Side-chain swaps in a minibinder against a DUF1569 protein

The target was a DUF1569 domain-containing protein from Bacteroidota.

Target sequence: MPFPSIFESETSQQLYTRIDALHPDSSALWGKMNVAQMLAHLCVPYEQIKGENTQPVPWHLKLILKLFVKKSLTNDVPYQKNLPTAPSFLKVNPHDFEKEKTRLKNYIQDIEKMGAENLCQRPSLSLGILNETEWNNMLYKHLDHHLKQFGV

Starting binder sequence: MSEREIRRYVRKVLRFIIARMMEEEGMSREEAIEILREDIEVLKEFLEEHGASAESNPEVRVLIELLENGDIDDED

Modelled complex:
Amino acid sequence: MPFPSIFESETSQQLYTRIDALHPDSSALWGKMNVAQMLAHLCVPYEQIKGENTQPVPWHLKLILKLFVKKSLTNDVPYQKNLPTAPSFLKVNPHDFEKEKTRLKNYIQDIEKMGAENLCQRPSLSLGILNETEWNNMLYKHLDHHLKQFGV
Amino acid sequence: MSEREIRRYVRKVLRFIIARMMEEEGMSREEAIEILREDIEVLKEFLEEHGASAESNPEVRVLIELLENGDIDDED
Repeated sequence: MPFPSIFESETSQQLYTRIDALHPDSSALWGKMNVAQMLAHLCVPYEQIKGENTQPVPWHLKLILKLFVKKSLTNDVPYQKNLPTAPSFLKVNPHDFEKEKTRLKNYIQDIEKMGAENLCQRPSLSLGILNETEWNNMLYKHLDHHLKQFGV
Repeated sequence: MSEREIRRYVRKVLRFIIARMMEEEGMSREEAIEILREDIEVLKEFLEEHGASAESNPEVRVLIELLENGDIDDED
């Protein structure tokens, strides 16, 4: 069964409800991220789509990702729980919770409004051209995984 | 693919990438390998960000092993 479509308003509203259930002191069920770090973490793929706060991905890393990683990120298999976290590259203070929550909701809205056709016409930063299902699987899996990480 | 087939494939890809880095970007083999080790750290963080693991992906696990152990040029 495919994941819900991030291009549909019903999916966005369900995601907003889950995001709105978070509190500044929400605790992770696994891993070491605090909730503000997790929200900033979820914004990263959207930053990459919009060309914000990104670095170019070198061709050798792109090839590695394409050959060895792309399928796992774009398939319909959910990510495993309880894997190690990597919070060290995110420096987000707890008081940034409301800013990161708003930023994430805006990104989710922007992708819904952009729509599948427009998103599929642009190459991804790391994985090249993706079709609608690949984009949806990658973006939805990431959101769903970390929201579940925080009990929502 | 068997573990031997995976290792052969990953080694072939690594040799290709290193040769291309040396030839087209004018760096030494040692410089190319060090850059690829930096790529691996980015890759590990990318996978963990998405709830995935290098340890659960056989091709990535072999890739890391080859870059850390330096047996990229071995023939089989």

All structures and effects on binding described here were predicted by computation, not measured.

Trial 1 swapped Asp39 to Glu in the binder's second helix, and predicted binding was essentially unchanged. The aspartate had hydrogen-bonded to target His60 and rested against target Leu61. The longer glutamate kept the hydrogen bond but leaned on His60 instead, while binder Glu45 gained a hydrogen bond to target Ser88. Either acid seemed able to serve the histidine, and Asp39 stayed.

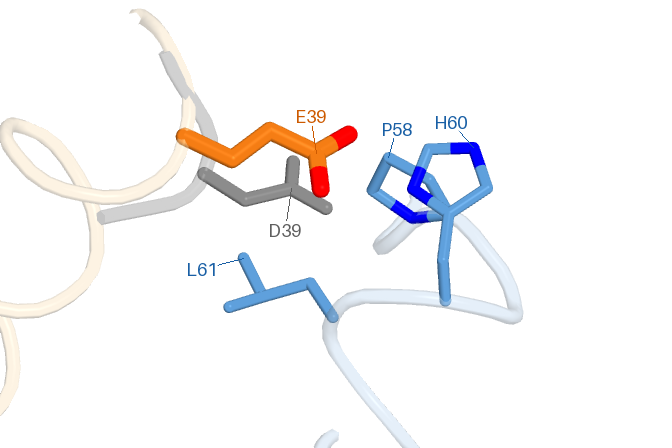
Binder Asp39 to Glu, with the old side chain in gray, the new one in orange, and target Pro58, His60 and Leu61 in blue. Here and below, any dashes link polar atoms that lie close in one sampled model; only those that persist from model to model count as bonds in the text.

Trial 2, Ala52 to Ser in the loop after the second helix, was predicted to be neutral. Both small side chains lay against target Tyr79, and the hydroxyl found no hydrogen-bond partner on the target. Binder Glu48 left target Ala86, and binder Asn57 lost its hydrogen bond to the backbone of target Phe68. The swap was not kept.

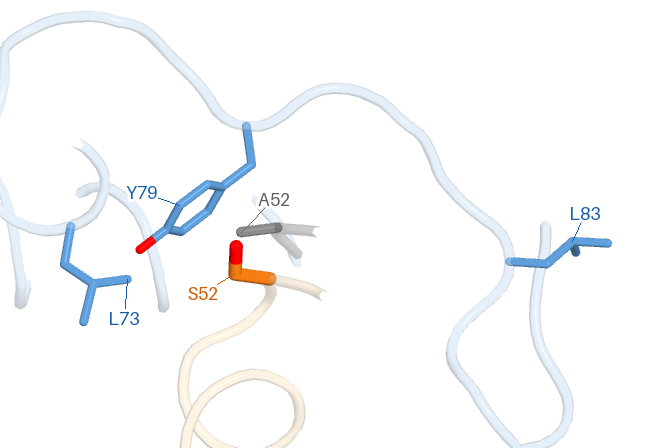
Binder Ala52 to Ser, with target Leu73, Tyr79 and Leu83.

In trial 3, Arg20 to Met in the first helix was level with the starting design by the score. Methionine lay against target Trp59 as arginine had, suggesting that the indole needed a long side chain beside it more than a charge. Arg20 was retained.

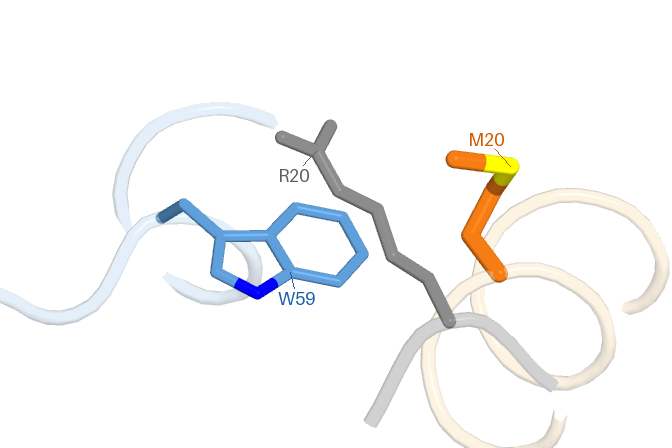
Binder Arg20 to Met, beside target Trp59.

Trial 4 changed Glu49 to Ser near the end of the second helix, and predicted binding was stronger. Glutamate had contacted target His41 and Phe89, with a backbone hydrogen bond to target His142. Serine sat against target Val44 instead, and the neighboring binder His50 gained contact with target Pro45. Removing a long, charged side chain may have let the helix end settle more comfortably. This became the best design so far.

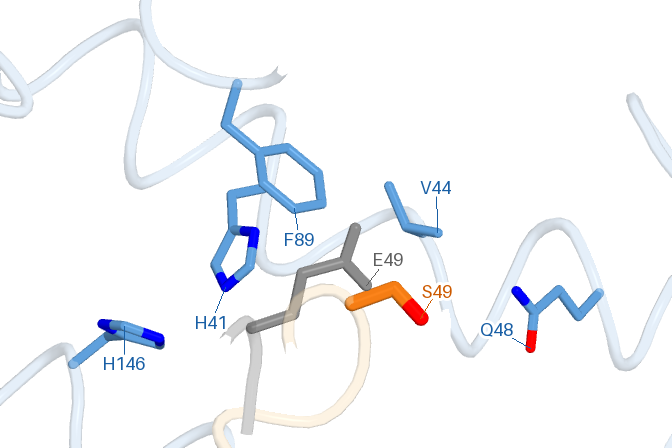
Binder Glu49 to Ser, with target His41, Val44, Gln48, Phe89 and His146.

Trial 5 added Ala52 to Gly, which was expected to enhance affinity. Alanine had pressed on target Tyr79, whereas glycine only grazed that ring and target Leu73, and binder Leu47 now reached Leu73. Since serine had made no difference here, the benefit plausibly came from glycine's backbone freedom or the room it left. Gly52 was carried forward with Ser49.

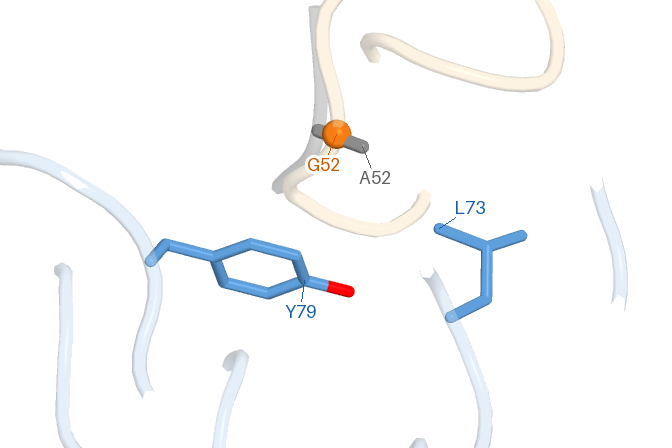
Binder Ala52 to Gly, with target Leu73 and Tyr79.

Trial 6, Phe16 to Tyr in the first helix, left predicted binding about where it was. Either ring lay on target Leu63, and the added hydroxyl made no new interaction with the target. Phe16 stayed.

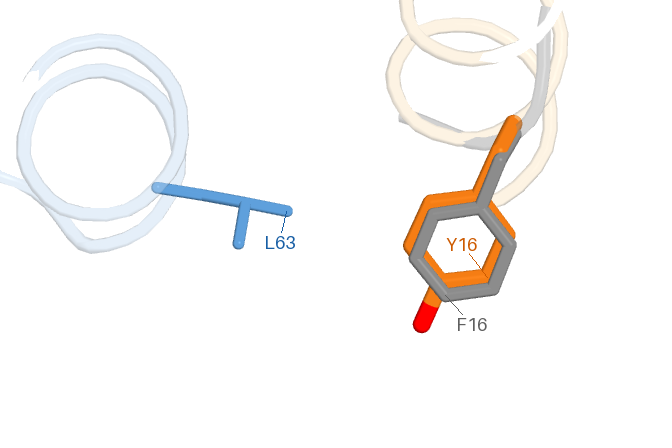
Binder Phe16 to Tyr, beside target Leu63.

Trial 7 swapped Ile17 to Glu in the first helix and was predicted to be strongly deleterious. Isoleucine had nestled against target Trp59, Leu63 and Ile64. Glutamate abandoned that hydrophobic patch for target His60, and binder Leu43 lost contact with target Val69. A carboxylate is costly to strip of water, and those nonpolar neighbors probably offered little in return. The swap was discarded.

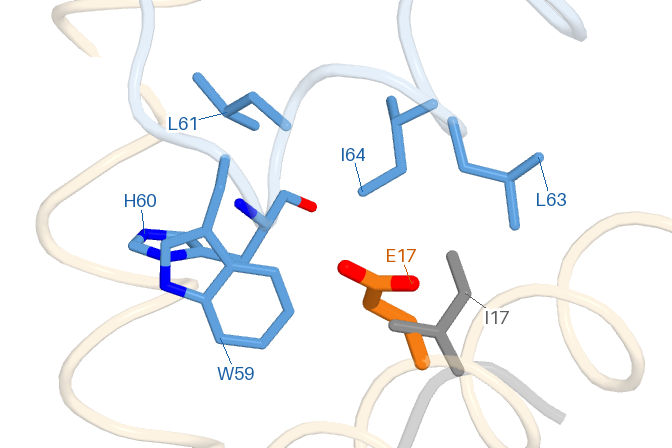
Binder Ile17 to Glu, with target Trp59, His60, Leu61, Leu63 and Ile64.

Trial 8 combined Phe16 to Ile with Ile17 to Leu, and the pair was comparable by the score to the best design so far. Ile16 made no lasting contact where phenylalanine had met target Leu63. Leu17 kept target Trp59 and Ile64 and exchanged Leu63 for His60. This suggested that the ring at 16 was dispensable and that position 17 needed hydrophobicity more than an exact shape. Neither swap was kept.

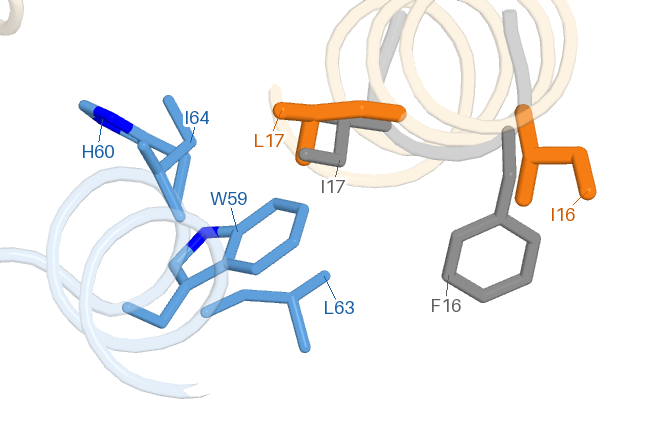
Binder Ile17 to Leu and Phe16 to Ile, with target Trp59, His60, Leu63 and Ile64.

In trial 9, Met21 to Leu in the first helix was not expected to alter affinity. Methionine had touched target Trp59 and His60, while the shorter leucine reached only the tryptophan. Binder Leu36 also left His60, so this nonpolar contact with the histidine apparently mattered little. Met21 remained.

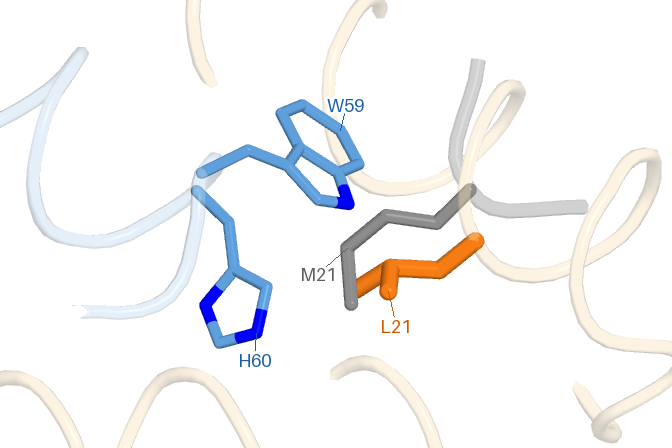
Binder Met21 to Leu, with target Trp59 and His60.

Trial 10 took Glu25 to Gly at the end of the first helix and was predicted to be neutral. The hydrogen bond to target Trp59 disappeared, and glycine put nothing in its place. Water can often substitute for such a bond, which may explain the indifference. The swap was not adopted.

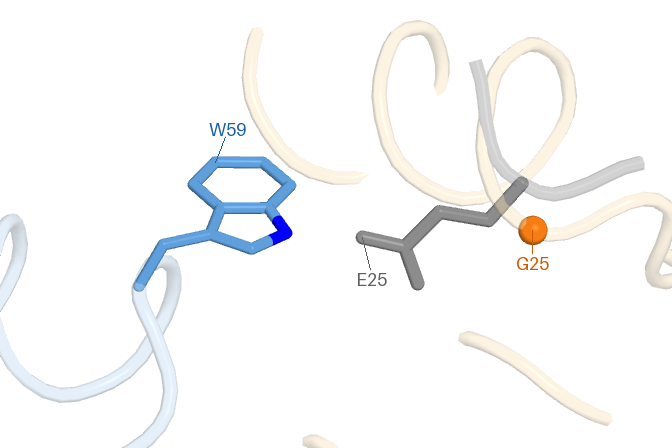
Binder Glu25 to Gly, beside target Trp59.

Trial 11 changed Gly51 to Met in the loop after the second helix, and predicted binding was weaker. The glycine backbone had hydrogen-bonded to target His142. Methionine gave that up and contacted target Ser72, Leu73 and Tyr79. Although the backbone of binder Ser49 gained a bond to target His41, binder Phe46 lost target Ser126 and Leu127, and binder Leu43 lost target Val69. Accommodating the new side chain may have disturbed the loop and adjoining helix, and Gly51 stayed.

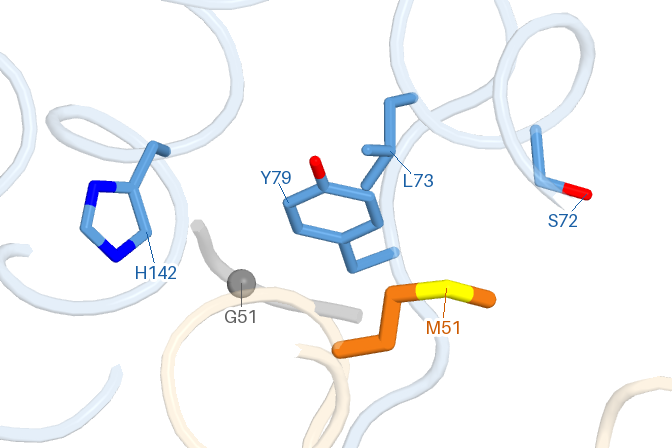
Binder Gly51 to Met, with target Ser72, Leu73, Tyr79 and His142.

Trial 12 paired Leu43 to Asn in the binder's second helix with Leu63 to Ile in its third, and was inferior by the score. Leu43 had rested on target Leu65 and Val69, but asparagine merely brushed target Leu61, and binder Leu47 lost target Leu73. Binder Ile63 met target Phe68 as the leucine had. A polar amide facing a nonpolar surface seemed the likelier cause, although neither swap was tested alone. Both were dropped.

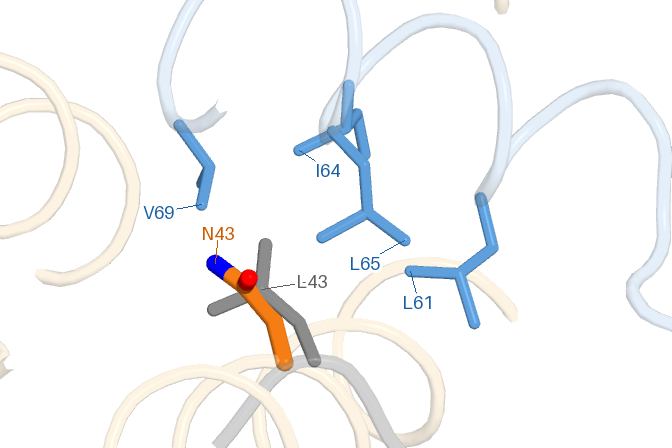
Binder Leu43 to Asn, with target Leu61, Ile64, Leu65 and Val69.

In trial 13, Phe46 to Ser in the second helix and Glu59 to Val in the third were together expected to reduce affinity sharply. The phenyl ring had spanned target Leu65, Leu73, Ser126 and Leu127, and serine held on to none of them. Binder position 59 touched target Phe68 with either side chain. Losing the broad aromatic contact was the natural explanation, though a contribution from valine could not be excluded. The pair was discarded.

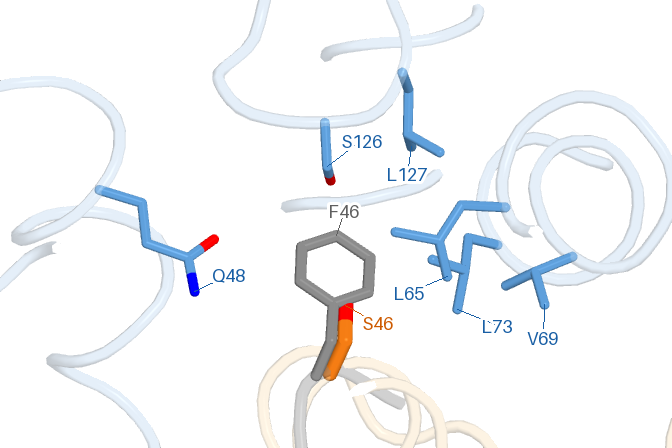
Binder Phe46 to Ser, with target Gln48, Leu65, Val69, Leu73, Ser126 and Leu127.

Trial 14 swapped Leu43 to Ala and His50 to Met, both in the second helix, and was predicted to be beneficial. Histidine had contacted target Pro45, Leu73 and Met138, with a hydrogen bond to target Gln48 and a backbone one to target Tyr79. Methionine gave up those bonds and lay against target Pro45, Leu73 and His142, while the backbone of binder Ser49 gained a hydrogen bond to target His41. Ala43 only skimmed target Leu61, Ile64, Leu65 and Val69.

A flexible, nonpolar methionine may have suited the surface around Pro45 and Leu73, or the smaller alanine may have eased the helix's fit, but the credit could not be divided. Leucine's bulk at 43 was evidently not essential in this setting. Both swaps joined Ser49 and Gly52 in the best design so far.

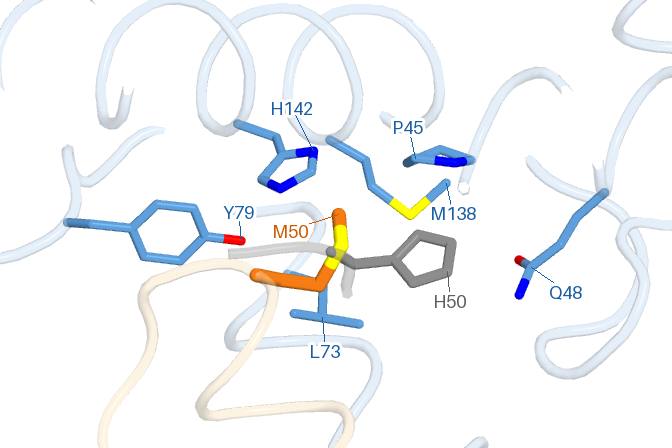
Binder His50 to Met, with target Pro45, Gln48, Leu73, Tyr79, Met138 and His142.

Trial 15, Val60 to Ala in the third helix, made predicted binding far weaker. Alanine still touched target Phe68, as valine had, but binder Tyr9, Val10 and Val13 all lost that ring. Binder Ile40 met it instead, and Tyr9 shifted to target Leu67. Valine probably helped shape a socket that held Phe68 against the first helix, so a small truncation rearranged a much larger area. Val60 was retained.

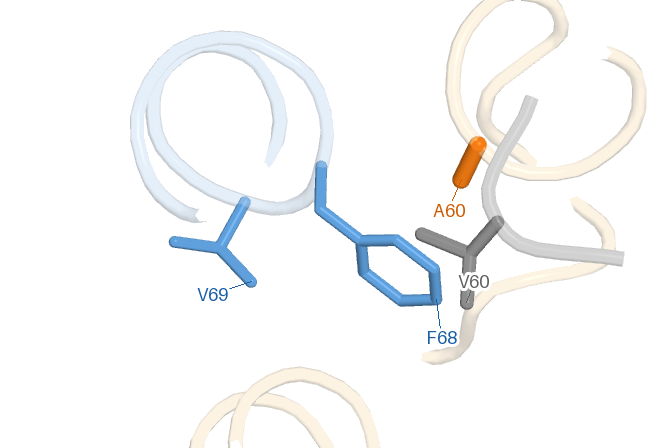
Binder Val60 to Ala, with target Phe68 and Val69.

Trial 16 combined Val60 to Ala with the adjacent Arg61 to Phe and was markedly inferior by the score. Neither residue at binder position 61 engaged the target consistently, and the first helix parted from target Phe68 just as with Ala60 alone. The added ring did not appear to compensate, and neither swap was kept.

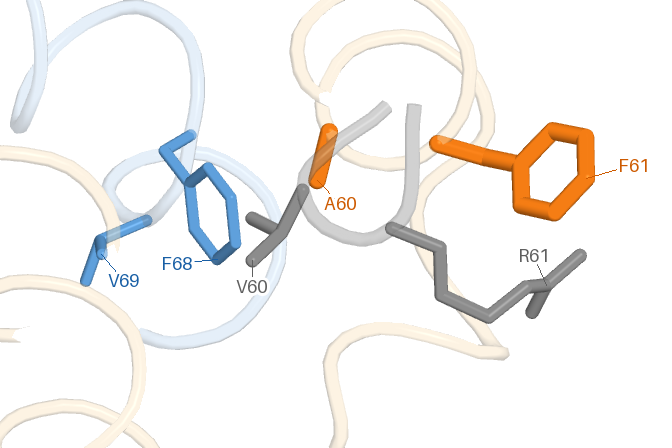
Binder Val60 to Ala and Arg61 to Phe, with target Phe68 and Val69.

In trial 17, Glu75 to Arg in the binder's C-terminal tail had no appreciable effect on predicted binding. Neither side chain made a persistent target contact, consistent with a charge reversal away from the interface. Glu75 stayed.

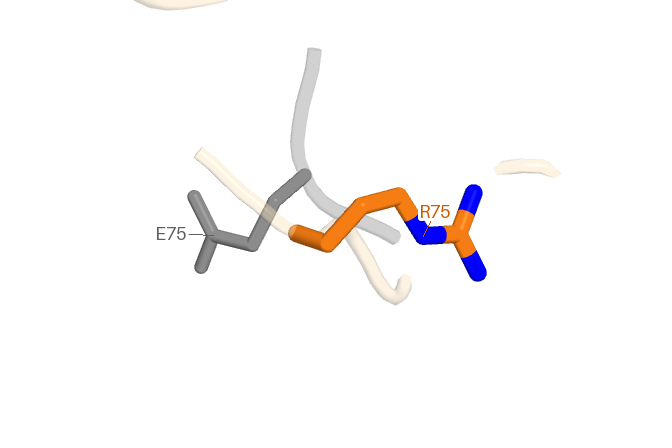
Binder Glu75 to Arg, with no target residue near enough to be drawn.

Trial 18 joined Asn57 to Ala, in the loop before the third helix, with Val60 to Ala, and was expected to reduce affinity greatly. Asparagine had hydrogen-bonded to target Ser72 and the backbone of target Phe68, whereas alanine scarcely reached either. The first helix again lost Phe68. Because Ala60 alone had already caused a large predicted loss, the worth of the asparagine's bonds remained unresolved. Both swaps were dropped.

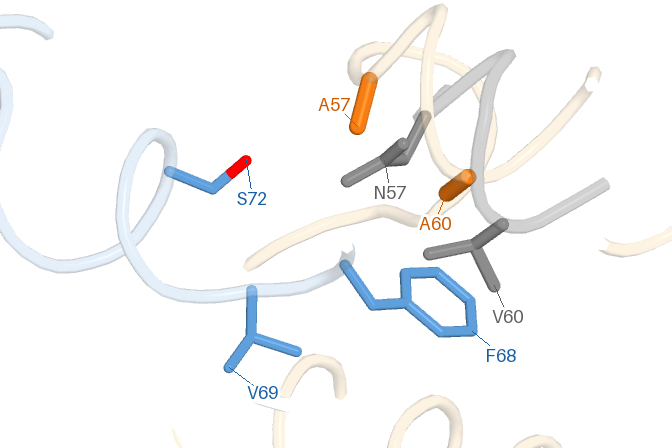
Binder Asn57 to Ala and Val60 to Ala, with target Phe68, Val69 and Ser72.

Trial 19, Arg15 to Asp in the first helix, was predicted to be neutral. Despite its place beside interface residues, position 15 had no stable contact with the target before or after, which probably explained its tolerance of the opposite charge. Arg15 remained.

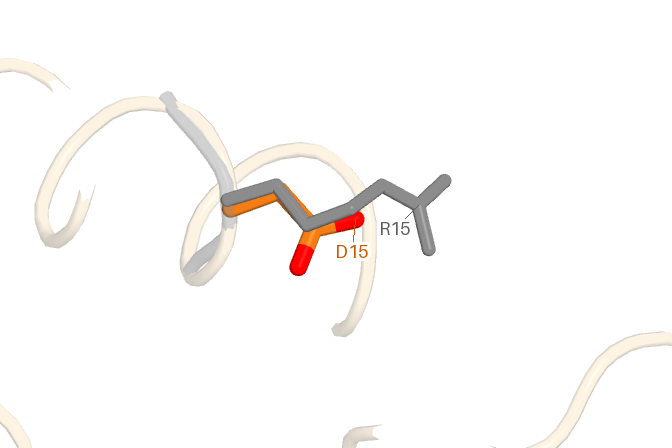
Binder Arg15 to Asp, with no target residue close enough to appear.

The best design overall came from trial 14 and carried Leu43 to Ala, Glu49 to Ser, His50 to Met and Ala52 to Gly. Its predicted binding was far stronger than that of the starting design, and its interface was modelled with confidence.

Final binder sequence: MSEREIRRYVRKVLRFIIARMMEEEGMSREEAIEILREDIEVAKEFLESMGGSAESNPEVRVLIELLENGDIDDED

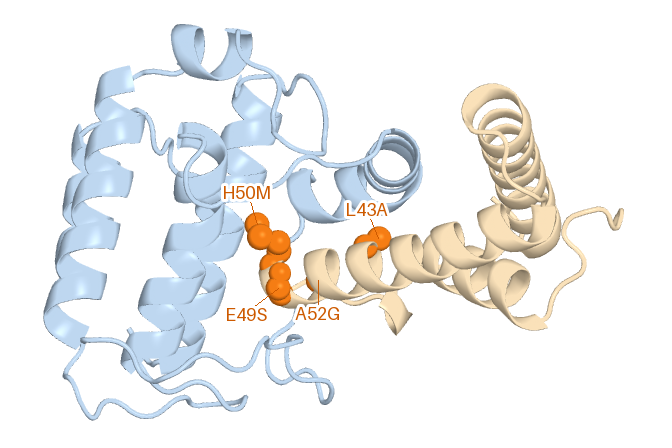
The whole final complex, with the target in pale blue, the binder in pale orange, and side chains that differ from the start as orange spheres.

Taken together, the predictions favored a largely hydrophobic binder face along the target's helical stretch from Trp59 to Leu73. Target Phe68 was enclosed by binder Tyr9, Val10, Val13, Glu59, Val60 and Leu63, and valine's bulk at 60 appeared important to that arrangement. Binder position 17 called for an aliphatic residue, isoleucine or leucine, against the patch around target Trp59. Binder position 46 probably needed a large hydrophobe such as phenylalanine over target Leu65 and Leu73, though that evidence came from a paired swap.

Around the end of the binder's second helix, the predictions favored serine at 49, glycine at 51 and 52, and methionine at 50 in combination with alanine at 43. Either acid served at 39 opposite target His60, and binder positions 15, 16, 20, 21, 25 and 75 tolerated the swaps tried. The predictions argued against a negative charge at 17, a bulky side chain at 51 and truncation at 60, and, less certainly, against small polar residues at 43 and 46.